Researcher: What is the target, and where does the binder sit?

Modeller: It is a CENP-V/GFA domain-containing protein from sordariomyceta fungi. The site combines hydrophobic strand residues with charged side chains and exposed backbone. All structures and binding effects here are computed, not measured.

Researcher: The target sequence is: MVATDPKTPGPFIPLASLAQDGWSNDDEATATCLCGTVQFAFSTQEKHILNRFVCHCADCRKLSSSMFCSAFSVPEEAVRFLRGKENVKVFQHHQTTASGKAMSNYFCATCGNLMYRTSAMQEGFYIIRLGVVDDFRLAETKLRPNMEVYIGTKVDWVPQLENMAQIGDVMALAKE

The starting helical minibinder is: NAKDFLKDLAKELKGKSSSEALKIVNKARKKVEKEFKGDEKKKKKMKQAIEIALFAPKNDDFYFNQ

Structure prediction before any mutation:
């Protein structure tokens, strides 16, 4: 384990992946699947981050096996695989999307870890699951979500997240 | 004002590819930094609005059925 206390300054990379070679710096960070087979680096520069969000929709609940997911989007050219790209499996669907357009879900074929998605509505971008980012500190800093989406399907015991826009009320945000 | 800024941004984003949208968003982010220098609460709110404008027309995880 490279970090022992989440409150200590600098990268915090707890022992959660079977590989312990994750890293981050001023410009990039790594994401590694649970078994360590798949690893990629991505840009953490603001100019490459399209969005950062929490999603409560039914598909995300199913895919995460949890009551919501968190994700952020960067251009494909801002992502480089360090290993295991050949071990990525894809599941594509469109039947549950509001637009009817395809969503593709990318998993490590060995451990099943969902790492990123792509969307026909957001071509050229990887929608990276925040939970696979090795430096946990980034989730509270550069990659911190600033909005929740599909709050109509949020379970009632999860409170509204602080300092986040609530999607389904874009005009209320504009009034402020 | 923020309402007009968001409306103008949404118009500019309509029909744009995600690559074009990122360029528009980054231009808007720089404008917010300049326009609201010294007002951190307003800057955060406006940057948040920029990212919301991207989701409304183009993200198929986007189920705005309210």
């Amino acid at each position: 384990m490279v970090a022992t206390d989440p409150k200590t300054p600098g990268p915090f990379i707890p022992l959660a992946s079977l590989a312990q070679d994750g890293w981050s710096n001023d410009d990039e960070a790594t994401a590694t699947c649970l078994c360590g087979t798949v690893q990629f680096a991505f840009s953490t520069q603001e100019k490459h981050i399209l969005n950062r969000f929490v999603c409560h929709c039914a598909d995300c609940r199913k895919l995460s096996s949890s009551m919501f997911c968190s994700a952020f989007s960067v251009p494909e050219e801002a992502v480089r695989f360090l290993r295991g790209k050949e071990n990525v499996k894809v599941f594509q669907h469109h039947q549950t999307t509001a637009s009817g357009k395809a969503m593709s879900n990318y998993f490590c074929a060995t451990c099943g870890n969902l790492m990123y998605r792509t969307s026909a509505m957001q071509e050229g971008f990887y929608i990276i699951r925040l939970g696979v980012v090795d430096d946990f500190r980034l989730a509270e800093t550069k990659l911190r979500p600033n909005m929740e989406v599909y709050i109509g399907t949020k379970v009632d015991w999860v409170p509204q997240l602080e300092n986040m826009a609530q999607i389904g009320d874009v005009m209320a945000l504009a009034k402020e | 004002n923020a309402k007009d800024f968001l409306k103008d941004l949404a118009k500019e984003l309509k029909g744009k590819s995600s690559s074009e949208a990122l360029k528009i968003v980054n231009k808007a982010r720089k404008k917010v930094e300049k326009e609201f220098k010294g007002d951190e609460k307003k800057k955060k709110k406006m940057k948040q609005a920029i990212e919301i404008a991207l989701f409304a027309p183009k993200n198929d995880d986007f189920y705005f059925n309210q």

Is binder change R29→G a gain-of-affinity substitution?

Modeller: No, predicted affinity falls sharply. R29, in helix 2, hydrogen-bonds to the backbone of target E46, I49 and L50. Glycine has no side chain to do this and may weaken the helix. No reliable binding mode emerges.

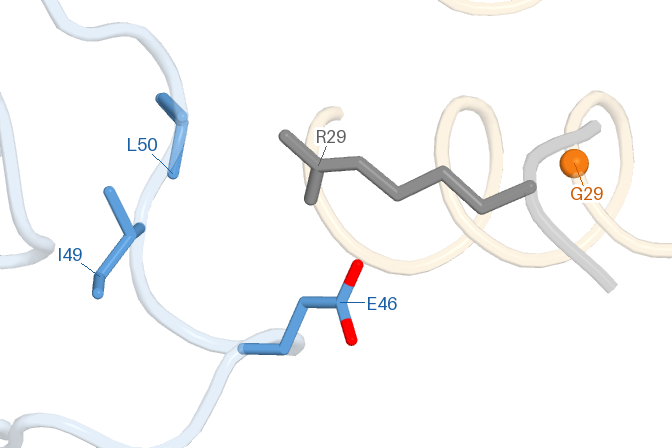
R29→G near target E46, I49 and L50, with the old side chain gray, the new orange and target residues blue. Here and below, any dashes link polar atoms that lie close in one sampled model; the description keeps to bonds found in a majority of the models.

Researcher: Is S18→E/K58→F/N59→I worse at binding than the working design?

Modeller: Yes, it is predicted to be far worse. Binder S18, in helix 2, rests against target Q122 and F125, while K58 and N59 in helix 3 make little or no contact. Glutamate may be too large there, but the docking is uncertain and no change is isolated.

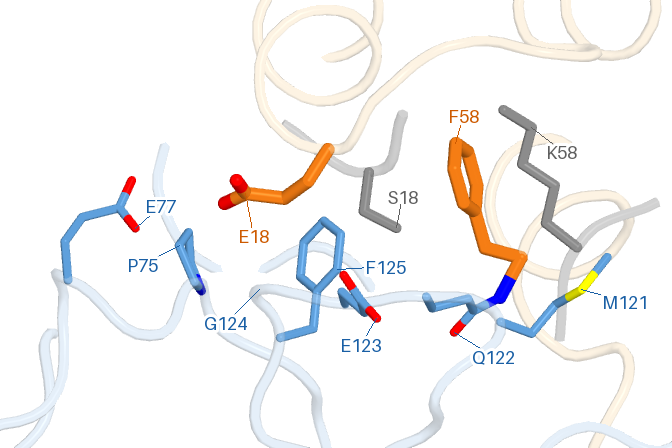
S18→E and K58→F near target M121, Q122 and F125.

Researcher: Consider K47→L/E51→L/Q66→K. Does it raise, lower or preserve binding?

Modeller: It lowers predicted binding, leaving the placement uncertain. In helix 3, binder K47 pairs with target E46, and binder E51 with target R52 and N146. Leucine cannot supply those polar bonds, a plausible cause. The binder's terminal Q66 has no lasting partner.

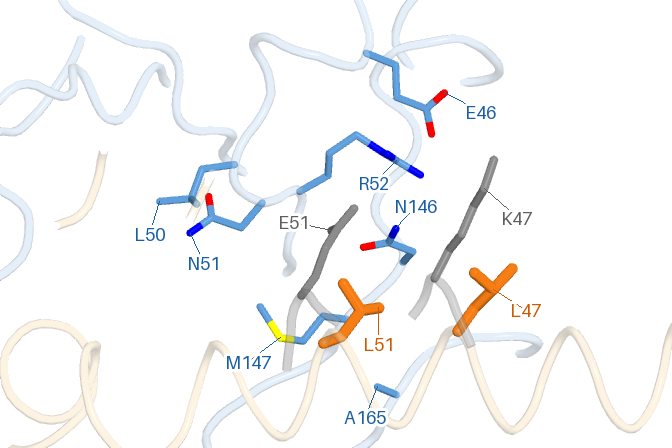
K47→L and E51→L near target E46, R52 and N146.

Researcher: Does L22→Y/I52→F gain affinity?

Modeller: No, modelled affinity drops, with no dependable docking. Binder L22 in helix 2 nestles against target L50, P75 and F125, and I52 in helix 3 against M147, A165, I167 and L173. Either aromatic ring could crowd its patch.

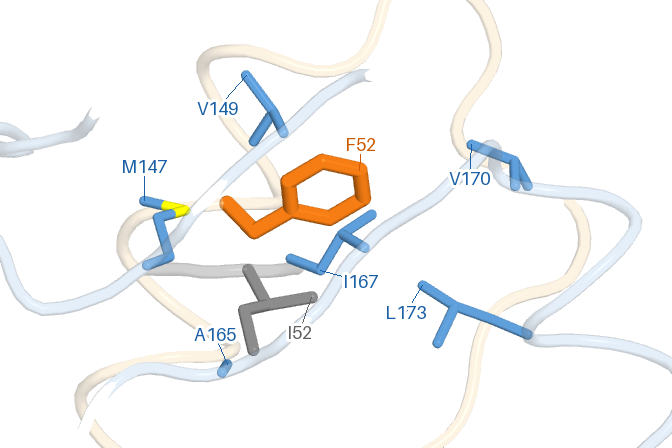
I52→F near target M147, I167 and L173.

Researcher: Is Y63→E worse than the working design?

Modeller: No, it is predicted to be better, and is carried forward. The tyrosine in binder helix 4 touches target A98 and Y150, whereas glutamate finds no stable partner. The binder shifts, but the contacts do not explain the gain.

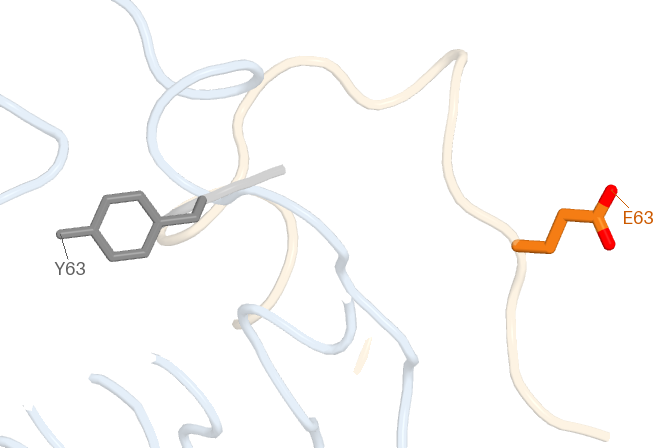
Y63→E, with no target residue close enough to draw.

Researcher: What does S18→H/R29→W/E51→W do to binding?

Modeller: It greatly lowers predicted binding, and the binder cannot be placed reliably. Rings replace its small serine beside target F125, its backbone-binding arginine and its salt bridge to target R52. Crowding and lost polar bonds could both contribute.

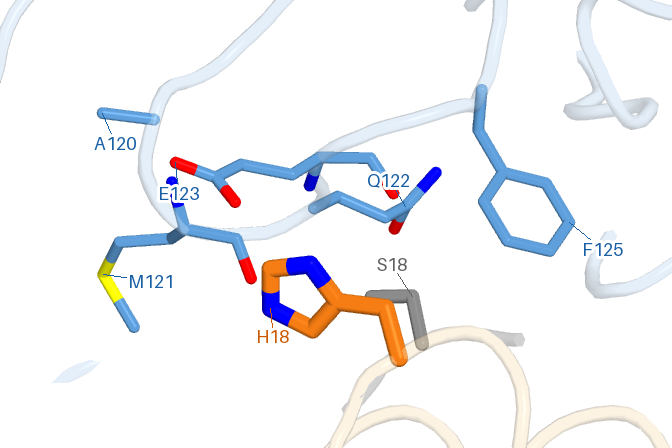
S18→H near target Q122, E123 and F125.

Researcher: Does R29→F/P57→Y improve affinity?

Modeller: No, computed affinity declines. Binder F29 only grazes target L50, losing arginine's bonds to the E46 and I49 backbone. Position 57, in helix 3, trades target L173 for Q122 as the binder shifts. The glycine result makes arginine's loss the likelier cause.

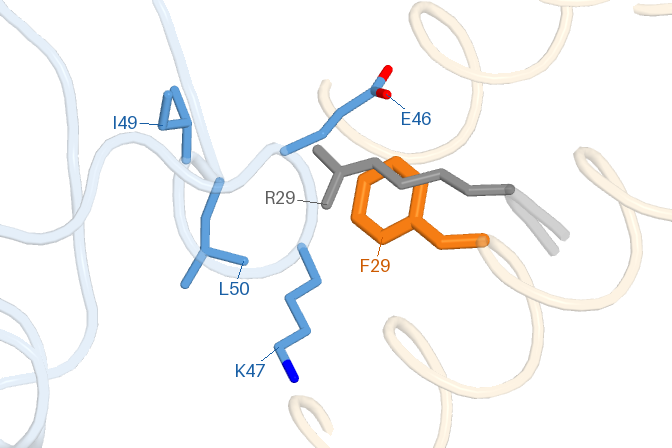
R29→F near target E46, I49 and L50.

Researcher: Is N26→Y/E51→D worse than the working design?

Modeller: No, it is predicted to be equivalent, and is not kept. In binder helix 2, Y26 loses asparagine's bond to the target K47 backbone but leans on E46 and K47. Binder D51, shorter but still acidic, retains target R52 and N146.

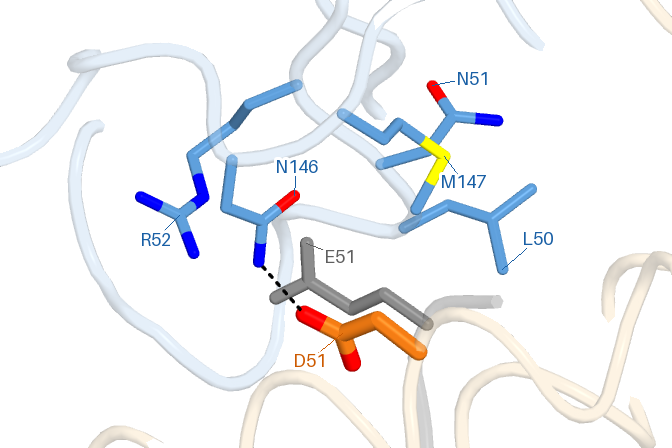
E51→D near target R52 and N146.

Researcher: Consider L54→T/F64→L. Does it raise, lower or preserve binding?

Modeller: It raises predicted binding, and both changes join the working design. In binder helix 3, T54 keeps leucine's contact with target L50 and adds a hydrogen bond to N51. In helix 4, L64 reaches target T97, where phenylalanine had no consistent contact. Binder R29 also gains a salt bridge to target E46, so the credit cannot be assigned.

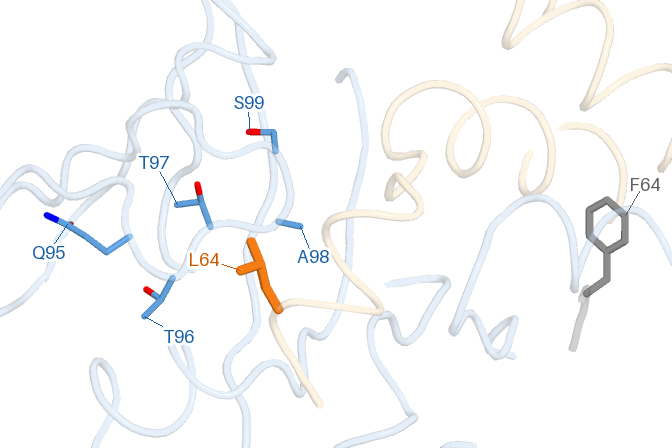
F64→L near target T97 and A98.

Researcher: Is K58→I a gain-of-affinity substitution?

Modeller: No, predicted affinity is about the same, so lysine stays. Binder position 58 swaps target M121 for L50 and Q122, apparently an even exchange.

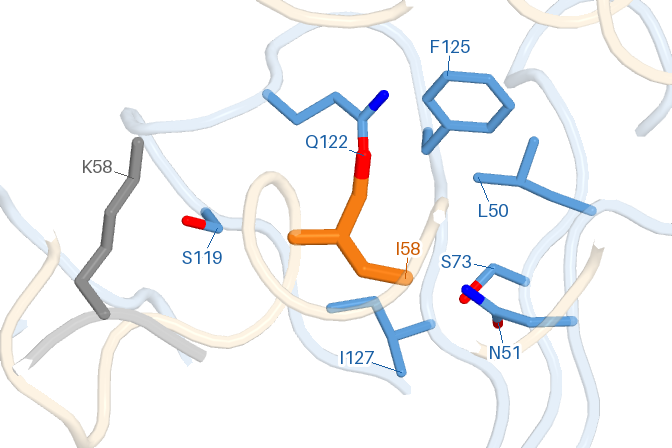
K58→I near target L50 and Q122.

Researcher: Does K7→S bind worse than the working design?

Modeller: No, the prediction is comparable, and it is not adopted. Serine loses the lysine's contacts with target M171 and A174, suggesting that this part of binder helix 1 contributes little.

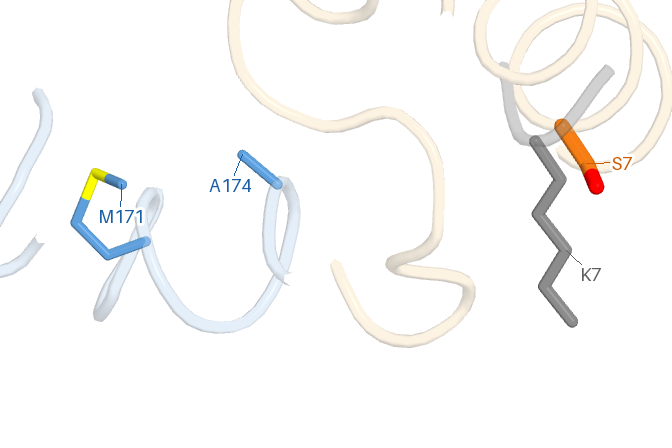
K7→S near target M171 and A174.

Researcher: How does S18→T/L22→A affect binding?

Modeller: Predicted binding falls steeply, with no trustworthy docking. Binder L22 now touches target H48, L50, P75 and F125, and alanine probably leaves a gap. Branched threonine may also fit poorly where serine meets target G124 and F125.

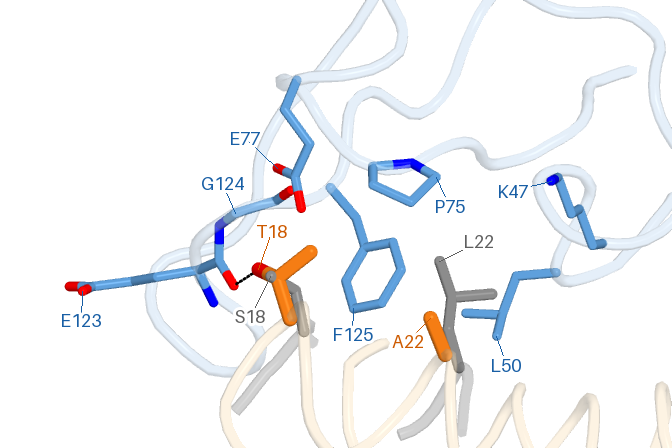
S18→T and L22→A near target L50, P75, G124 and F125.

Researcher: Does L22→P/F55→E gain affinity?

Modeller: No, modelled affinity is much lower and the binding mode unclear. Proline can disrupt binder helix 2. Glutamate puts a charge where binder F55, in helix 3, meets target F53, V149 and Y150. Either could suffice.

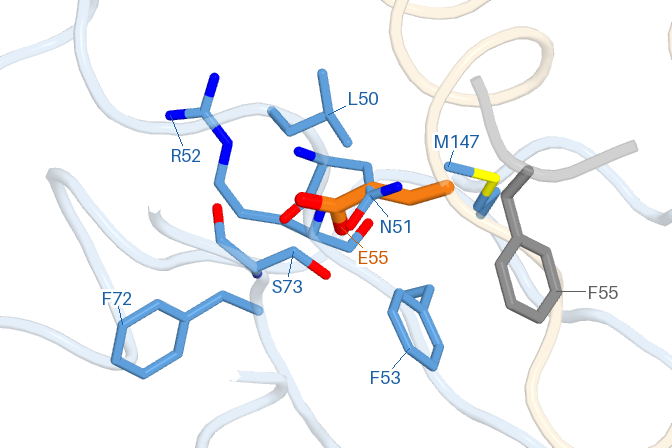
F55→E near target F53 and M147.

Researcher: Is N26→Y alone worse than the working design?

Modeller: Yes, it is predicted to be worse. Tyrosine touches target K47 but loses the backbone hydrogen bond, which probably matters. Its earlier neutral result came alongside E51→D and before L54→T/F64→L, so context may determine the cost.

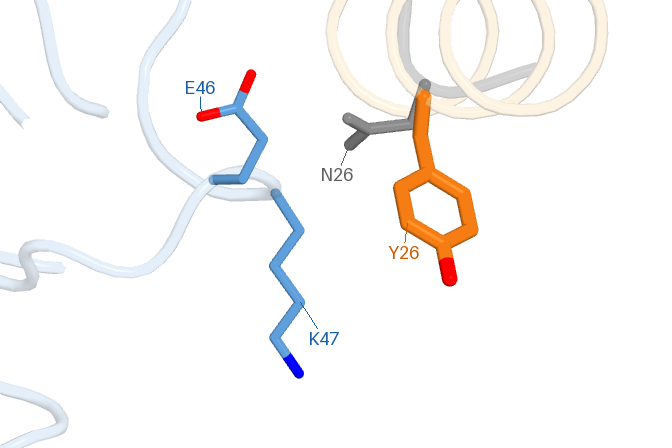
N26→Y near target E46 and K47.

Researcher: Does D61→E raise, lower or preserve binding?

Modeller: It preserves predicted binding and is not kept. The aspartate in binder helix 4 only brushes target S99 and Y150, so there seems little to lose when glutamate makes no lasting contact.

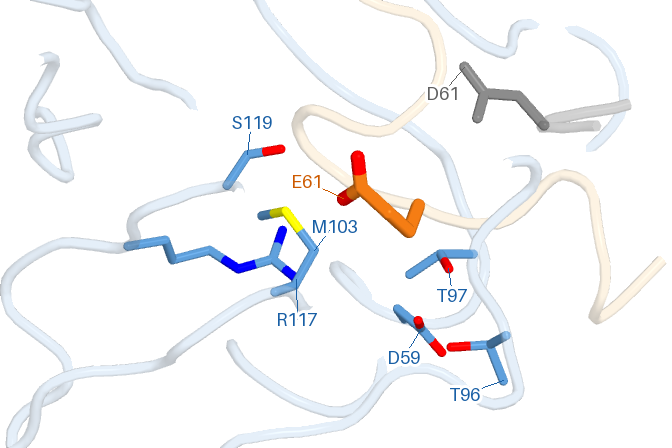
D61→E near target T96, T97 and M103.

Researcher: Is L6→Y a gain-of-affinity substitution?

Modeller: No, computed affinity is essentially unchanged, and leucine stays. Tyrosine gives up the contact with target A174, again suggesting that binder helix 1 is peripheral.

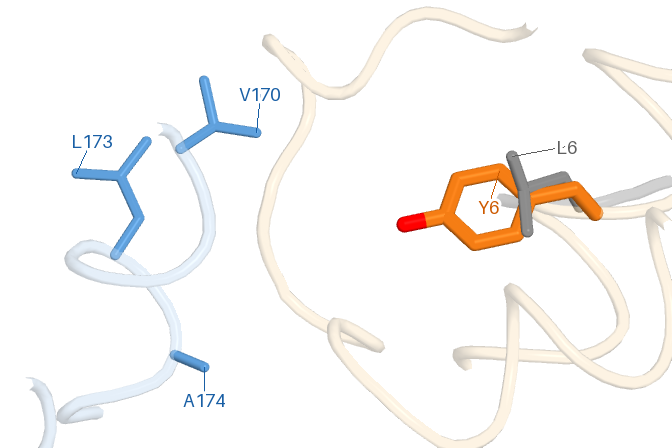
L6→Y near target L173 and A174.

Researcher: Is E51→W/F55→L/D61→E worse than the working design?

Modeller: Yes, far worse in the prediction. Binder W51 lies against target R52 and N146 without glutamate's salt bridge or hydrogen bonds. L55 touches target M147 but loses F53, V149 and Y150. D61→E is neutral alone, which points to one or both of the others.

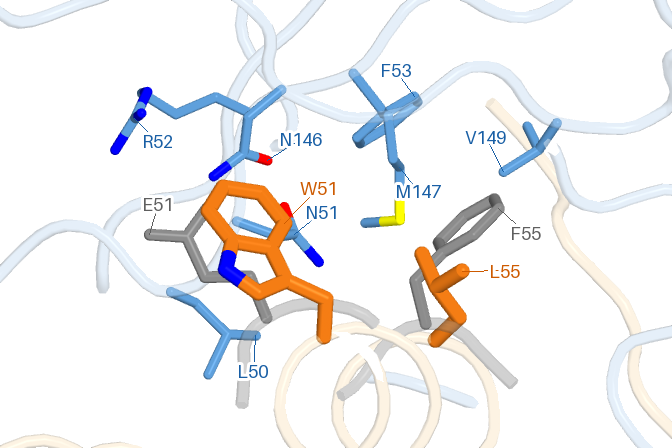
E51→W and F55→L near target R52, F53, N146 and M147.

Researcher: Consider S18→A/P57→V/K58→Q. Does it raise, lower or preserve binding?

Modeller: It raises predicted binding, and all three are kept. Binder A18 retains target G124 and F125. V57 skims M121 and Q122, where proline had no regular partner. Q58 leaves M121, touches Q122 and I127, and hydrogen-bonds to N51, S73 and, through backbone, S119. That network is an appealing explanation, though no variant isolates it.

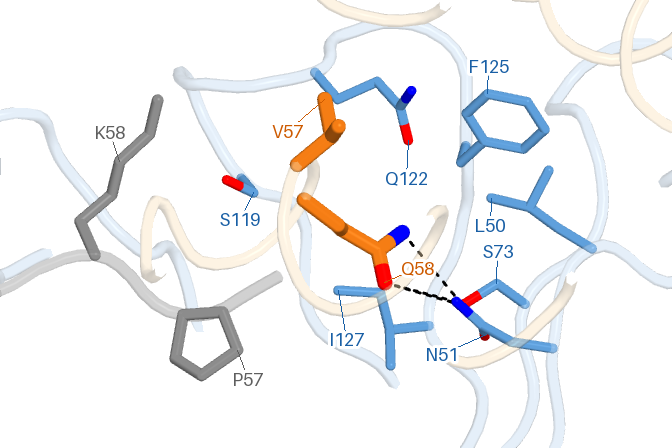
K58→Q and P57→V near target N51, S73, S119 and Q122.

Researcher: Which design is best overall?

Modeller: The one carrying S18→A/L54→T/P57→V/K58→Q/Y63→E/F64→L. It is predicted to bind far better than the start, with a confidently modelled interface.

Its sequence is: NAKDFLKDLAKELKGKSASEALKIVNKARKKVEKEFKGDEKKKKKMKQAIEIATFAVQNDDFELNQ

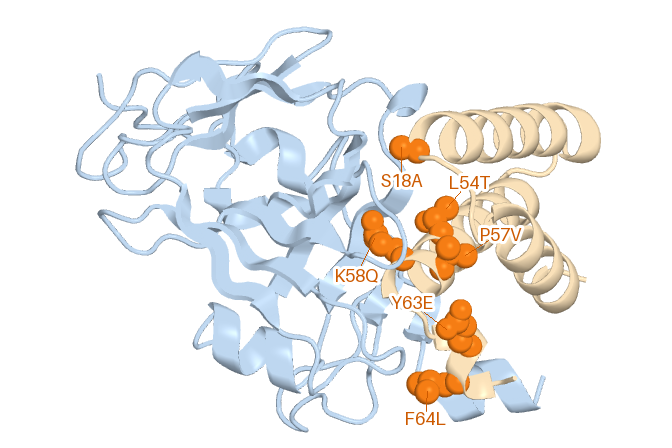
The final complex, with the target pale blue, the binder pale orange and changed side chains as orange spheres.

Researcher: What does this target want from a binder?

Modeller: The predictions favor hydrophobic contacts bordered by well-placed polar groups, mainly from binder helices 2 and 3. Helix 2 does best with a small residue at 18 and leucine at 22 against target F125, and with N26 and R29 bonding to the backbone of target E46, K47 and I49. Helix 3 does best with an acid at 51 for target R52, I52 against target M147 and I167, F55 against F53, V149 and Y150, and T54 and Q58 bonding to N51.

The predictions disfavor losing R29 or the acid at 51, enlarging 18, and replacing L22 or F55, although most of that evidence comes from combined changes. Binder positions 6, 7 and 61 tolerate the substitutions tried.